User: The target is an ATP-binding protein: MSEKLVIRKEATLEELDSILDAVEDFGEREDWPPAVLFKAKLAIEEMGINVAKHGRVDKAPHIEITVTSDPDALTIGIEDDGRPFDPLHDAPPPDLTSPIEDRPIGGLGIHFVREMMDEMTYRHEDGKNCLALTLNRVE

The starting nanobody, numbered sequentially along the chain, is: QVQLQESGGGLVQPGGSLRLSCAASGDIFSIYAMGWYRQSPGKQRELVATINIYGRTFHVYSVKGRFTISRENAKNAWYLQMNSLKPEDTGVYYCHAMLLSAGQSWGQGTQVTVSS

Structure prediction before any mutation:
Amino acid sequence: MSEKLVIRKEATLEELDSILDAVEDFGEREDWPPAVLFKAKLAIEEMGINVAKHGRVDKAPHIEITVTSDPDALTIGIEDDGRPFDPLHDAPPPDLTSPIEDRPIGGLGIHFVREMMDEMTYRHEDGKNCLALTLNRVE
Amino acid sequence: QVQLQESGGGLVQPGGSLRLSCAASGDIFSIYAMGWYRQSPGKQRELVATINIYGRTFHVYSVKGRFTISRENAKNAWYLQMNSLKPEDTGVYYCHAMLLSAGQSWGQGTQVTVSS
Repeated sequence: MSEKLVIRKEATLEELDSILDAVEDFGEREDWPPAVLFKAKLAIEEMGINVAKHGRVDKAPHIEITVTSDPDALTIGIEDDGRPFDPLHDAPPPDLTSPIEDRPIGGLGIHFVREMMDEMTYRHEDGKNCLALTLNRVE
Repeated sequence: QVQLQESGGGLVQPGGSLRLSCAASGDIFSIYAMGWYRQSPGKQRELVATINIYGRTFHVYSVKGRFTISRENAKNAWYLQMNSLKPEDTGVYYCHAMLLSAGQSWGQGTQVTVSS
């Protein structure tokens, strides 16, 4: 049976904490394998930080996260109304030579998210960045 | 590449405590996240806790409130503080690194035995 969680918030680092808590609670209720829940939270954190940092305009952007839990996979939709940013093509390579504290906040794990997801697609439509992520439920 | 070395395992009574340590060497700036996994007799290796480069931790439900993962950047070391230990926590504990270069690294494991 398919279950869905929809969260709409302002894209701030504080709201991201509440989003991640809600996703954890949802994944526990849906009995996701712990490794799958970890990967889902990691992807949402990396992309949420990216929206909060790169969506800078005169006002905070809004972010909508949709998590769909199916028996064989879960799908994560992440939409924001910030500046266009395609994480598949616009993300700089990670800095592997500097201490963690000297690196910019956000974007460090976008390339890692691409490697962890079974599918990752992006489109910009109707003034929104629309990212779709898929994780197969494999332990 | 990254090399990981665990320490701190041992024999402890139920309700006791242990602190596991993991020392990393090599390409340490490539580490995105560190984790602890465990493997009990007759079971598959399972995730216990993680900490990423932003300091965010994740603990599986069975250890929440009892185990705490942490890191000490100055020593390139990660820890798992295990309190209120139960016989069910018995197993081989492995340190694990998730790398920005899309690889991973495992330690050799350290035995934790909780026996009355």

Expert: All structures and effects here come from comparing predicted complexes, and none is measured.

User: The first mutant changes the nanobody by Phe29Ile and Phe58Tyr. Phe29 in CDR1 lies against target Thr97, Ser98 and Pro99, with a backbone hydrogen bond to Arg103. Phe58 in CDR2 touches target Leu37, Phe38 and Lys41. What happens?

Expert: It comes out behind in the prediction, so the starting design remains the parent. Ile29 trades target Pro99 for Leu96, while Tyr58 gains target Glu24 but loses Phe38 and Lys41. Poorer packing at either site could be responsible.

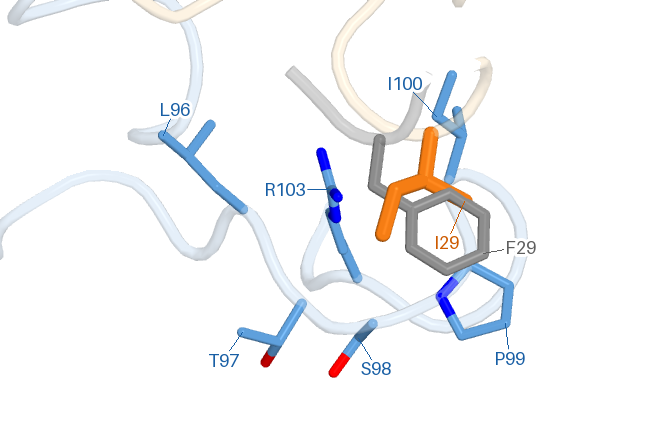
Phe29Ile beside target Leu96 to Ile100 and Arg103, with the old side chain gray, the new one orange and target residues blue. Throughout, dashed lines are the polar contacts of just the one model drawn; the text goes by what most predictions agree on, which may be fewer bonds.

User: What about Tyr32Glu with Ile53Arg? Tyr32 in CDR1 touches target Leu42, Gly109 and Phe112 and hydrogen-bonds to Glu46. Ile53 in CDR2 meets target Ile100 and Leu108.

Expert: Computed binding goes up, and this becomes the parent. Arg53 forms a salt bridge with target Glu46. Glu32 still touches Leu42 and Phe112 but sits near Glu46's like charge, which the arginine may offset. The binder's Ala33 also gains contact with target Phe38, although Phe29 loses much of its hold.

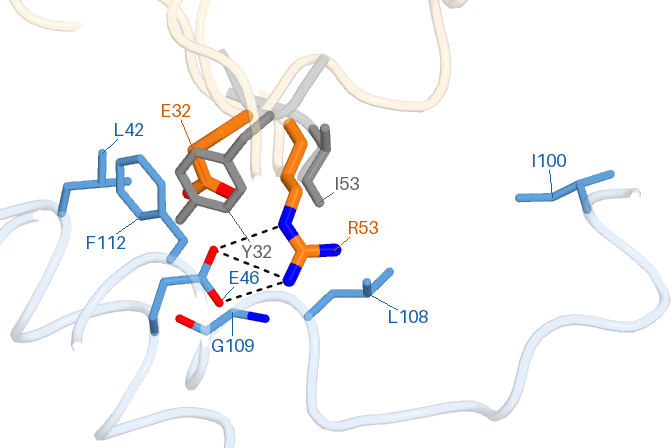
Tyr32Glu and Ile53Arg with target Leu42, Glu46, Ile100, Leu108 and Phe112.

User: And Arg56Pro with Leu100Val? Arg56 in CDR2 makes salt bridges to target Asp17 and Glu45 and touches Leu20. Leu100 in CDR3 rests on target Leu108.

Expert: The pair is predicted to impair binding severely, and no reliable complex emerges. Proline offers Glu45 no hydrogen bond and could distort the loop, while valine has less reach than leucine. Either might matter.

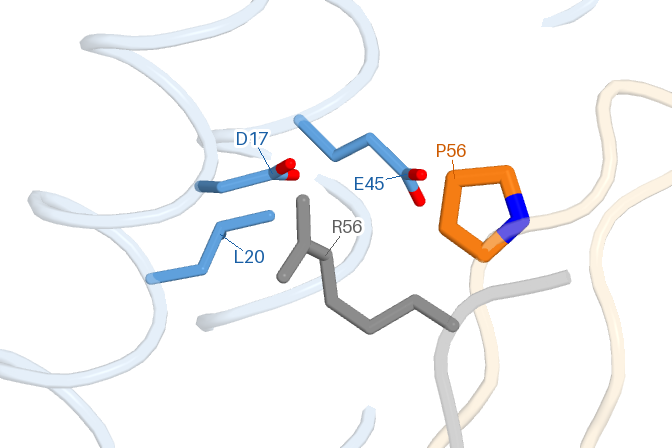
Arg56Pro with target Asp17, Leu20 and Glu45.

User: How do Phe58Ile and Ala102Arg fare? In this parent, Phe58 covers target Glu24, Pro34, Leu37 and Phe38. Ala102 in CDR3 touches target Glu115.

Expert: They underperform badly in silico, leaving the nanobody's placement uncertain. Arginine might seem a natural partner for Glu115, but any benefit is hidden. Perhaps isoleucine cannot replace the broad ring, or arginine is too bulky.

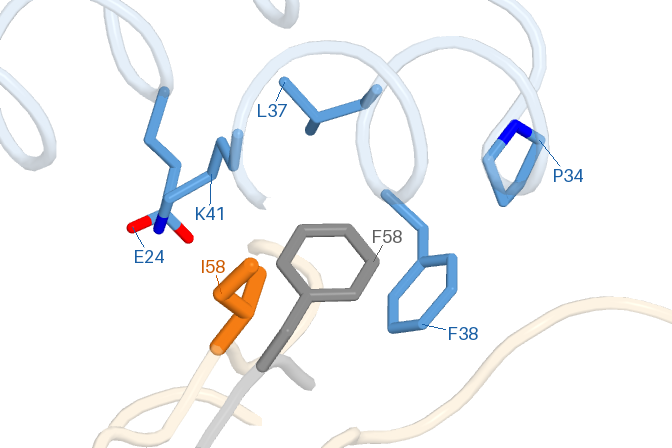
Phe58Ile with target Glu24, Pro34, Leu37, Phe38 and Lys41.

User: Take Thr50Ile with Arg53Gly. Thr50 in CDR2 sits against target Phe38, and Arg53 pairs with target Glu46.

Expert: Computed binding drops sharply, with no dependable pose. Glycine cannot make the salt bridge and would leave the binder's Glu32 facing Glu46 uncompensated. That is a plausible cause, though the larger Ile50 may contribute.

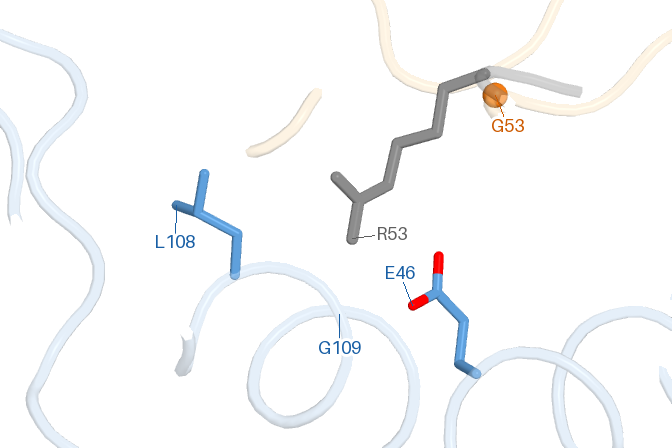
Arg53Gly overlaid on the parent's pose, with target Glu46, Leu108 and Gly109.

User: What do Tyr54His and Leu100Phe do? Tyr54 in CDR2 lies along target Glu45, Glu46 and Ile49, hydrogen-bonding to Glu46. Leu100 touches target Leu108.

Expert: Together they are predicted to be harmless but no real help, so the parent stays. His54 preserves the packing and the hydrogen bond, suggesting that another polar ring can serve here. Phe100 adds target Leu96 and Phe112, with no net gain for the mutant.

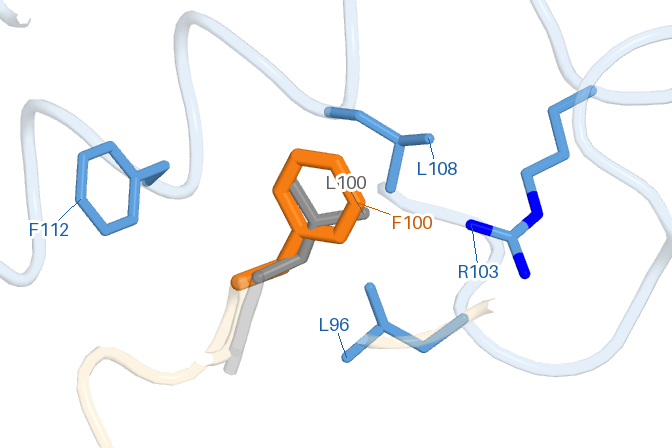
Leu100Phe with target Leu96, Arg103, Leu108 and Phe112.

User: Suppose the changes are Asp27Trp and Tyr54Lys. Asp27 in CDR1 only grazes target Arg103, while Tyr54 has its ring against target Glu45, Glu46 and Ile49.

Expert: That mutant falls far behind in the prediction and finds no convincing pose. Lysine complements the glutamates in charge, but may lack the flat packing surface this site needs. The bulky Trp27 could also interfere.

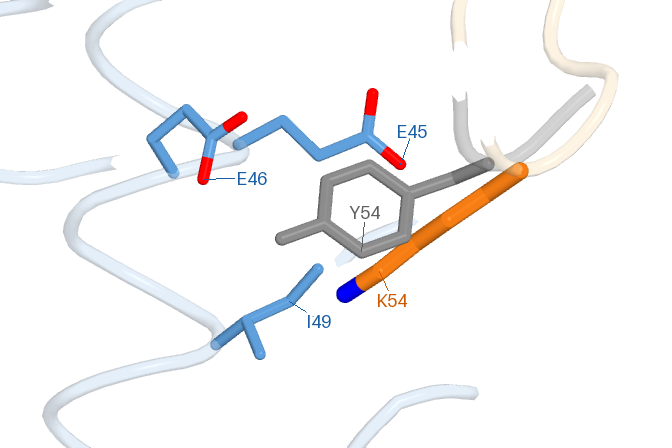
Tyr54Lys overlaid on the parent's pose, with target Glu45, Glu46 and Ile49.

User: How about Asp27Glu, Tyr54Trp and Ser101Leu? Asp27 brushes target Arg103, Tyr54 hydrogen-bonds to target Glu46, and Ser101 in CDR3 skims target Leu96, His111 and Glu115.

Expert: The combination is predicted to be very harmful. Glu27 makes no lasting contact, and Leu101 reaches target Pro94 and Leu96. Trp54 retains the packing but loses the hydrogen bond, and the binder's Glu32 slips off target Leu42. These losses near Glu46 may outweigh the added loop contacts.

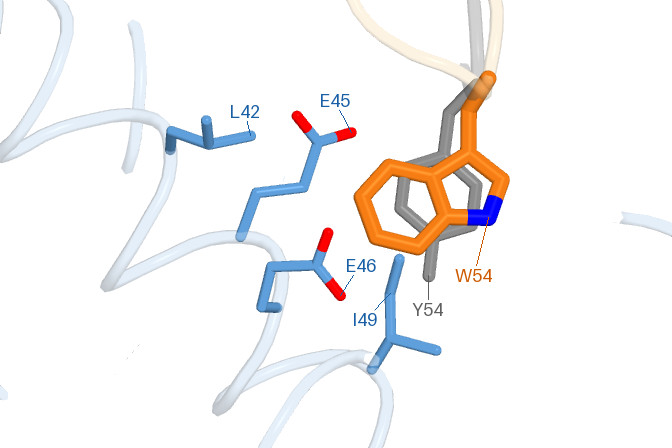
Tyr54Trp with target Leu42, Glu45, Glu46 and Ile49.

User: Consider Asn52Met, Phe58Leu and Met98Ile. Asn52 in CDR2 touches target Leu42 and hydrogen-bonds to Glu45. Phe58 covers the target patch around Leu37, and Met98 in CDR3 meets target Phe38 and Phe112.

Expert: Computed binding goes down steeply, and no trustworthy complex forms. The changes remove a hydrogen-bond donor, an aromatic ring and a flexible hydrophobic chain. Any of those losses could explain it.

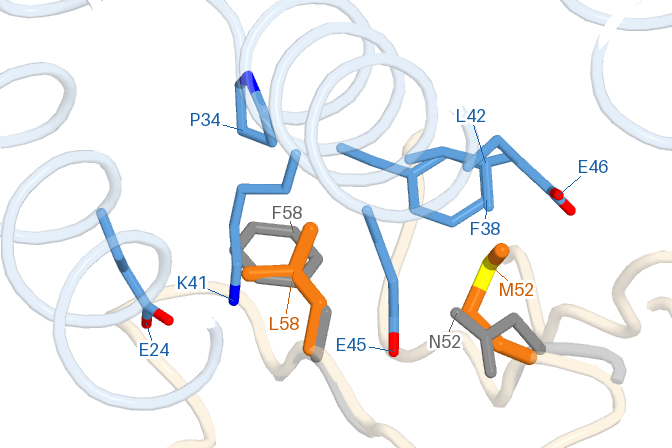
Phe58Leu and Asn52Met overlaid on the parent's pose, with target Glu24, Pro34, Phe38, Leu42 and Glu45.

User: What happens with Met34Ile and Arg56Thr? Met34 in CDR1 has no consistent target contact. Arg56 touches target Leu20 and forms salt bridges with Asp17 and Glu45.

Expert: This mutant outperforms the parent in silico and replaces it. The salt bridges go, but Thr56 hydrogen-bonds to target Glu45, and the binder's Thr57 gains a backbone hydrogen bond to target Lys41. A short polar side chain may let CDR2 settle closer. Ile34 makes no steady contact either, though it could act through the nanobody's core.

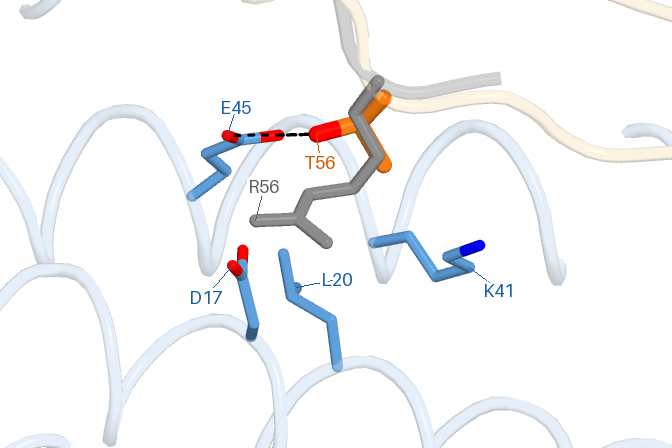
Arg56Thr with target Asp17, Leu20, Lys41 and Glu45.

User: And Thr50Pro, Phe58Gly and Leu100Ile? Thr50 touches target Phe38, Phe58 spans target Glu24, Pro34, Leu37 and Phe38, and Leu100 meets target Leu108.

Expert: They come out well behind in the prediction. Pro50 still touches Phe38, and the binder's Ile100 adds target Leu96 and His111. However, Gly58 hardly reaches the target, and framework Lys64 loses its salt bridges to target Glu24 and Glu28. Removing the ring probably loosens that side, although proline may also strain the strand.

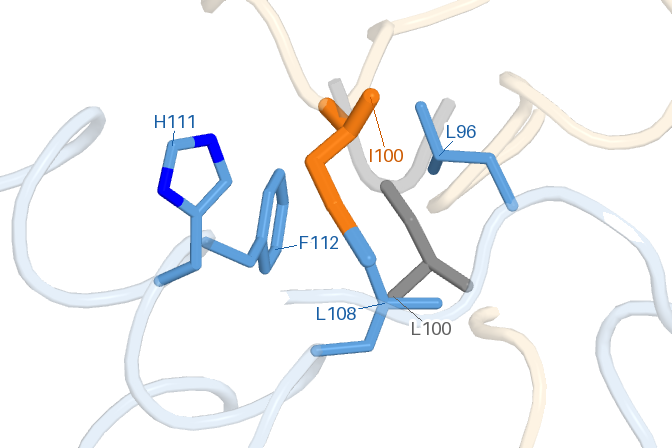
Leu100Ile with target Leu96, Leu108, His111 and Phe112.

User: What if Glu32Tyr and Thr56Arg restore the original residues? Glu32 touches target Leu42 and Phe112 near Glu46, and Thr56 hydrogen-bonds to target Glu45.

Expert: The reversal is predicted to impair binding greatly. Tyr32 regains its hydrogen bond to Glu46, and Arg56 its salt bridges. Yet the binder's Ala33, Asn52 and Thr57 lose their contacts with target Phe38, Leu42 and Lys41, respectively. The larger side chains may hold their neighbors away from the helix.

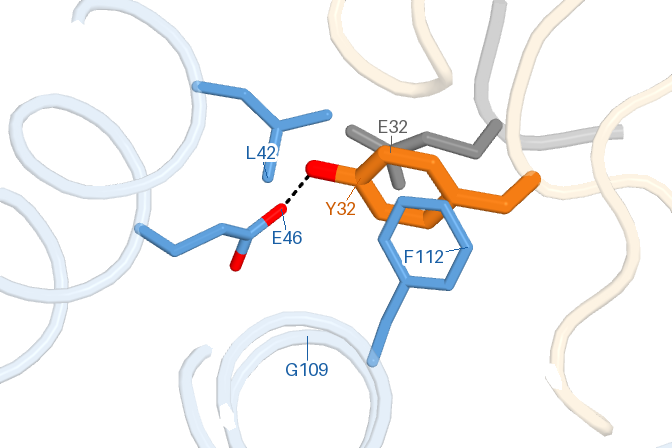
Glu32Tyr with target Leu42, Glu46, Gly109 and Phe112.

User: How does Arg53Tyr with Leu100Met do? Arg53 makes the salt bridge to target Glu46, and Leu100 lies on target Leu108.

Expert: It underperforms by a wide margin in silico. Tyr53 instead touches target Ile100 and Arg103 and hydrogen-bonds to their backbone, while Met100 adds target Leu96. The salt bridge disappears and the binder's Glu32 leaves target Leu42, again suggesting that positive charge beside Glu46 matters.

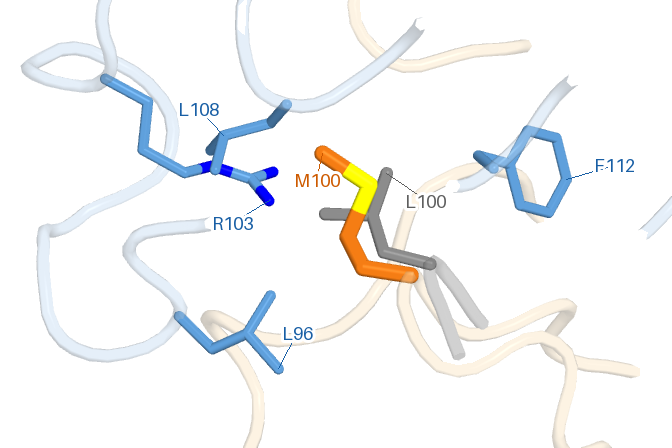
Leu100Met with target Leu96, Arg103, Leu108 and Phe112.

User: What about Asn52Arg and Tyr54Phe? Asn52 touches target Leu42 and hydrogen-bonds to Glu45, while Tyr54 packs along that helix and hydrogen-bonds to target Glu46.

Expert: Computed binding falls a long way, and the pose is unresolved. Phenylalanine lacks the hydroxyl for Glu46, and arginine may be too long for position 52 despite its favorable charge. Their effects cannot be separated.

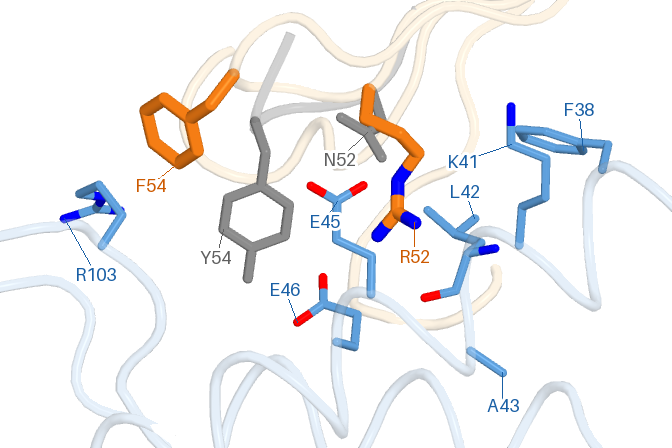
Tyr54Phe and Asn52Arg overlaid on the parent's pose, with target Phe38, Lys41, Leu42, Glu45 and Glu46.

User: And Asn52Ser, Thr57Pro and Phe58Tyr? Asn52 meets target Leu42 and Glu45, Thr57 in CDR2 bonds through its backbone to target Lys41, and Phe58 covers target Glu24, Pro34, Leu37 and Phe38.

Expert: These are predicted to improve binding, giving a new parent. Ser52 gives up Leu42 but keeps the hydrogen bond to Glu45, Pro57 keeps the backbone bond, and Tyr58 covers the same patch. The binder's Ala33 now reaches target Leu42, and framework Leu47 reaches target Phe38. Serine may make room while proline stiffens the backbone. Tyr58 also appears in the unsuccessful first mutant, so it cannot be credited alone.

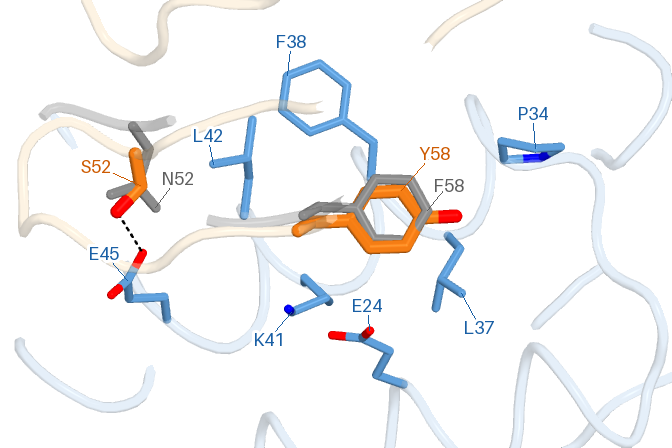
Phe58Tyr and Asn52Ser with target Glu24, Pro34, Leu37, Phe38, Leu42 and Glu45.

User: Which design is best overall?

Expert: That latest mutant comes out far ahead of the start in the prediction, with a confidently modelled interface. It carries Tyr32Glu, Met34Ile, Asn52Ser, Ile53Arg, Arg56Thr, Thr57Pro and Phe58Tyr: QVQLQESGGGLVQPGGSLRLSCAASGDIFSIEAIGWYRQSPGKQRELVATISRYGTPYHVYSVKGRFTISRENAKNAWYLQMNSLKPEDTGVYYCHAMLLSAGQSWGQGTQVTVSS

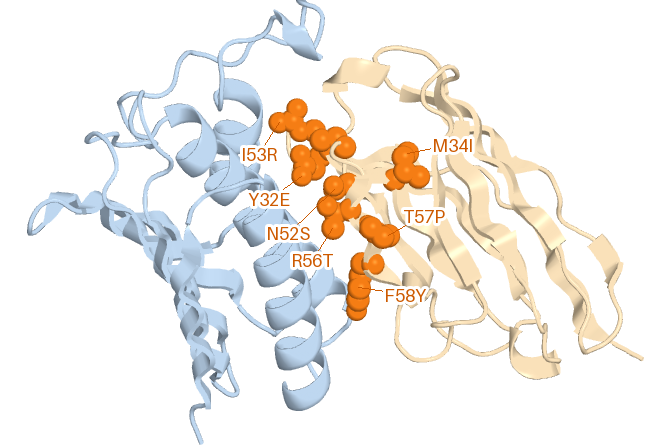
The final complex, with the target pale blue, the binder pale orange and side chains that differ from the start as orange spheres.

User: What does this target want from a binder?

Expert: The predictions favor a close fit along the target helix from Pro34 to Ile49, mainly through CDR2. Since the changes come in groups, individual preferences are inferences.

Target Glu45 suits small hydrogen-bond donors at binder positions 52 and 56, with the backbone at 57 bonding to target Lys41. Target Glu46 suits arginine at 53, especially with Glu32 nearby, and a hydrogen-bonding ring at 54, either tyrosine or histidine. The target patch of Pro34, Leu37 and Phe38 favors phenylalanine or tyrosine at 58. Around these, the binder's Ala33, Leu47, Thr50 and Met98 surround target Phe38, and its Lys64 pairs with target Glu24 and Glu28.

The predictions argue against long side chains at 52, proline at 56, losing the charge at 53, and giving up the ring or hydrogen bond at 54 or the ring at 58. Extra contacts with the target loop around Leu96 bring no evident gain, and even salt bridges may not pay if they keep the binder from settling against the helix.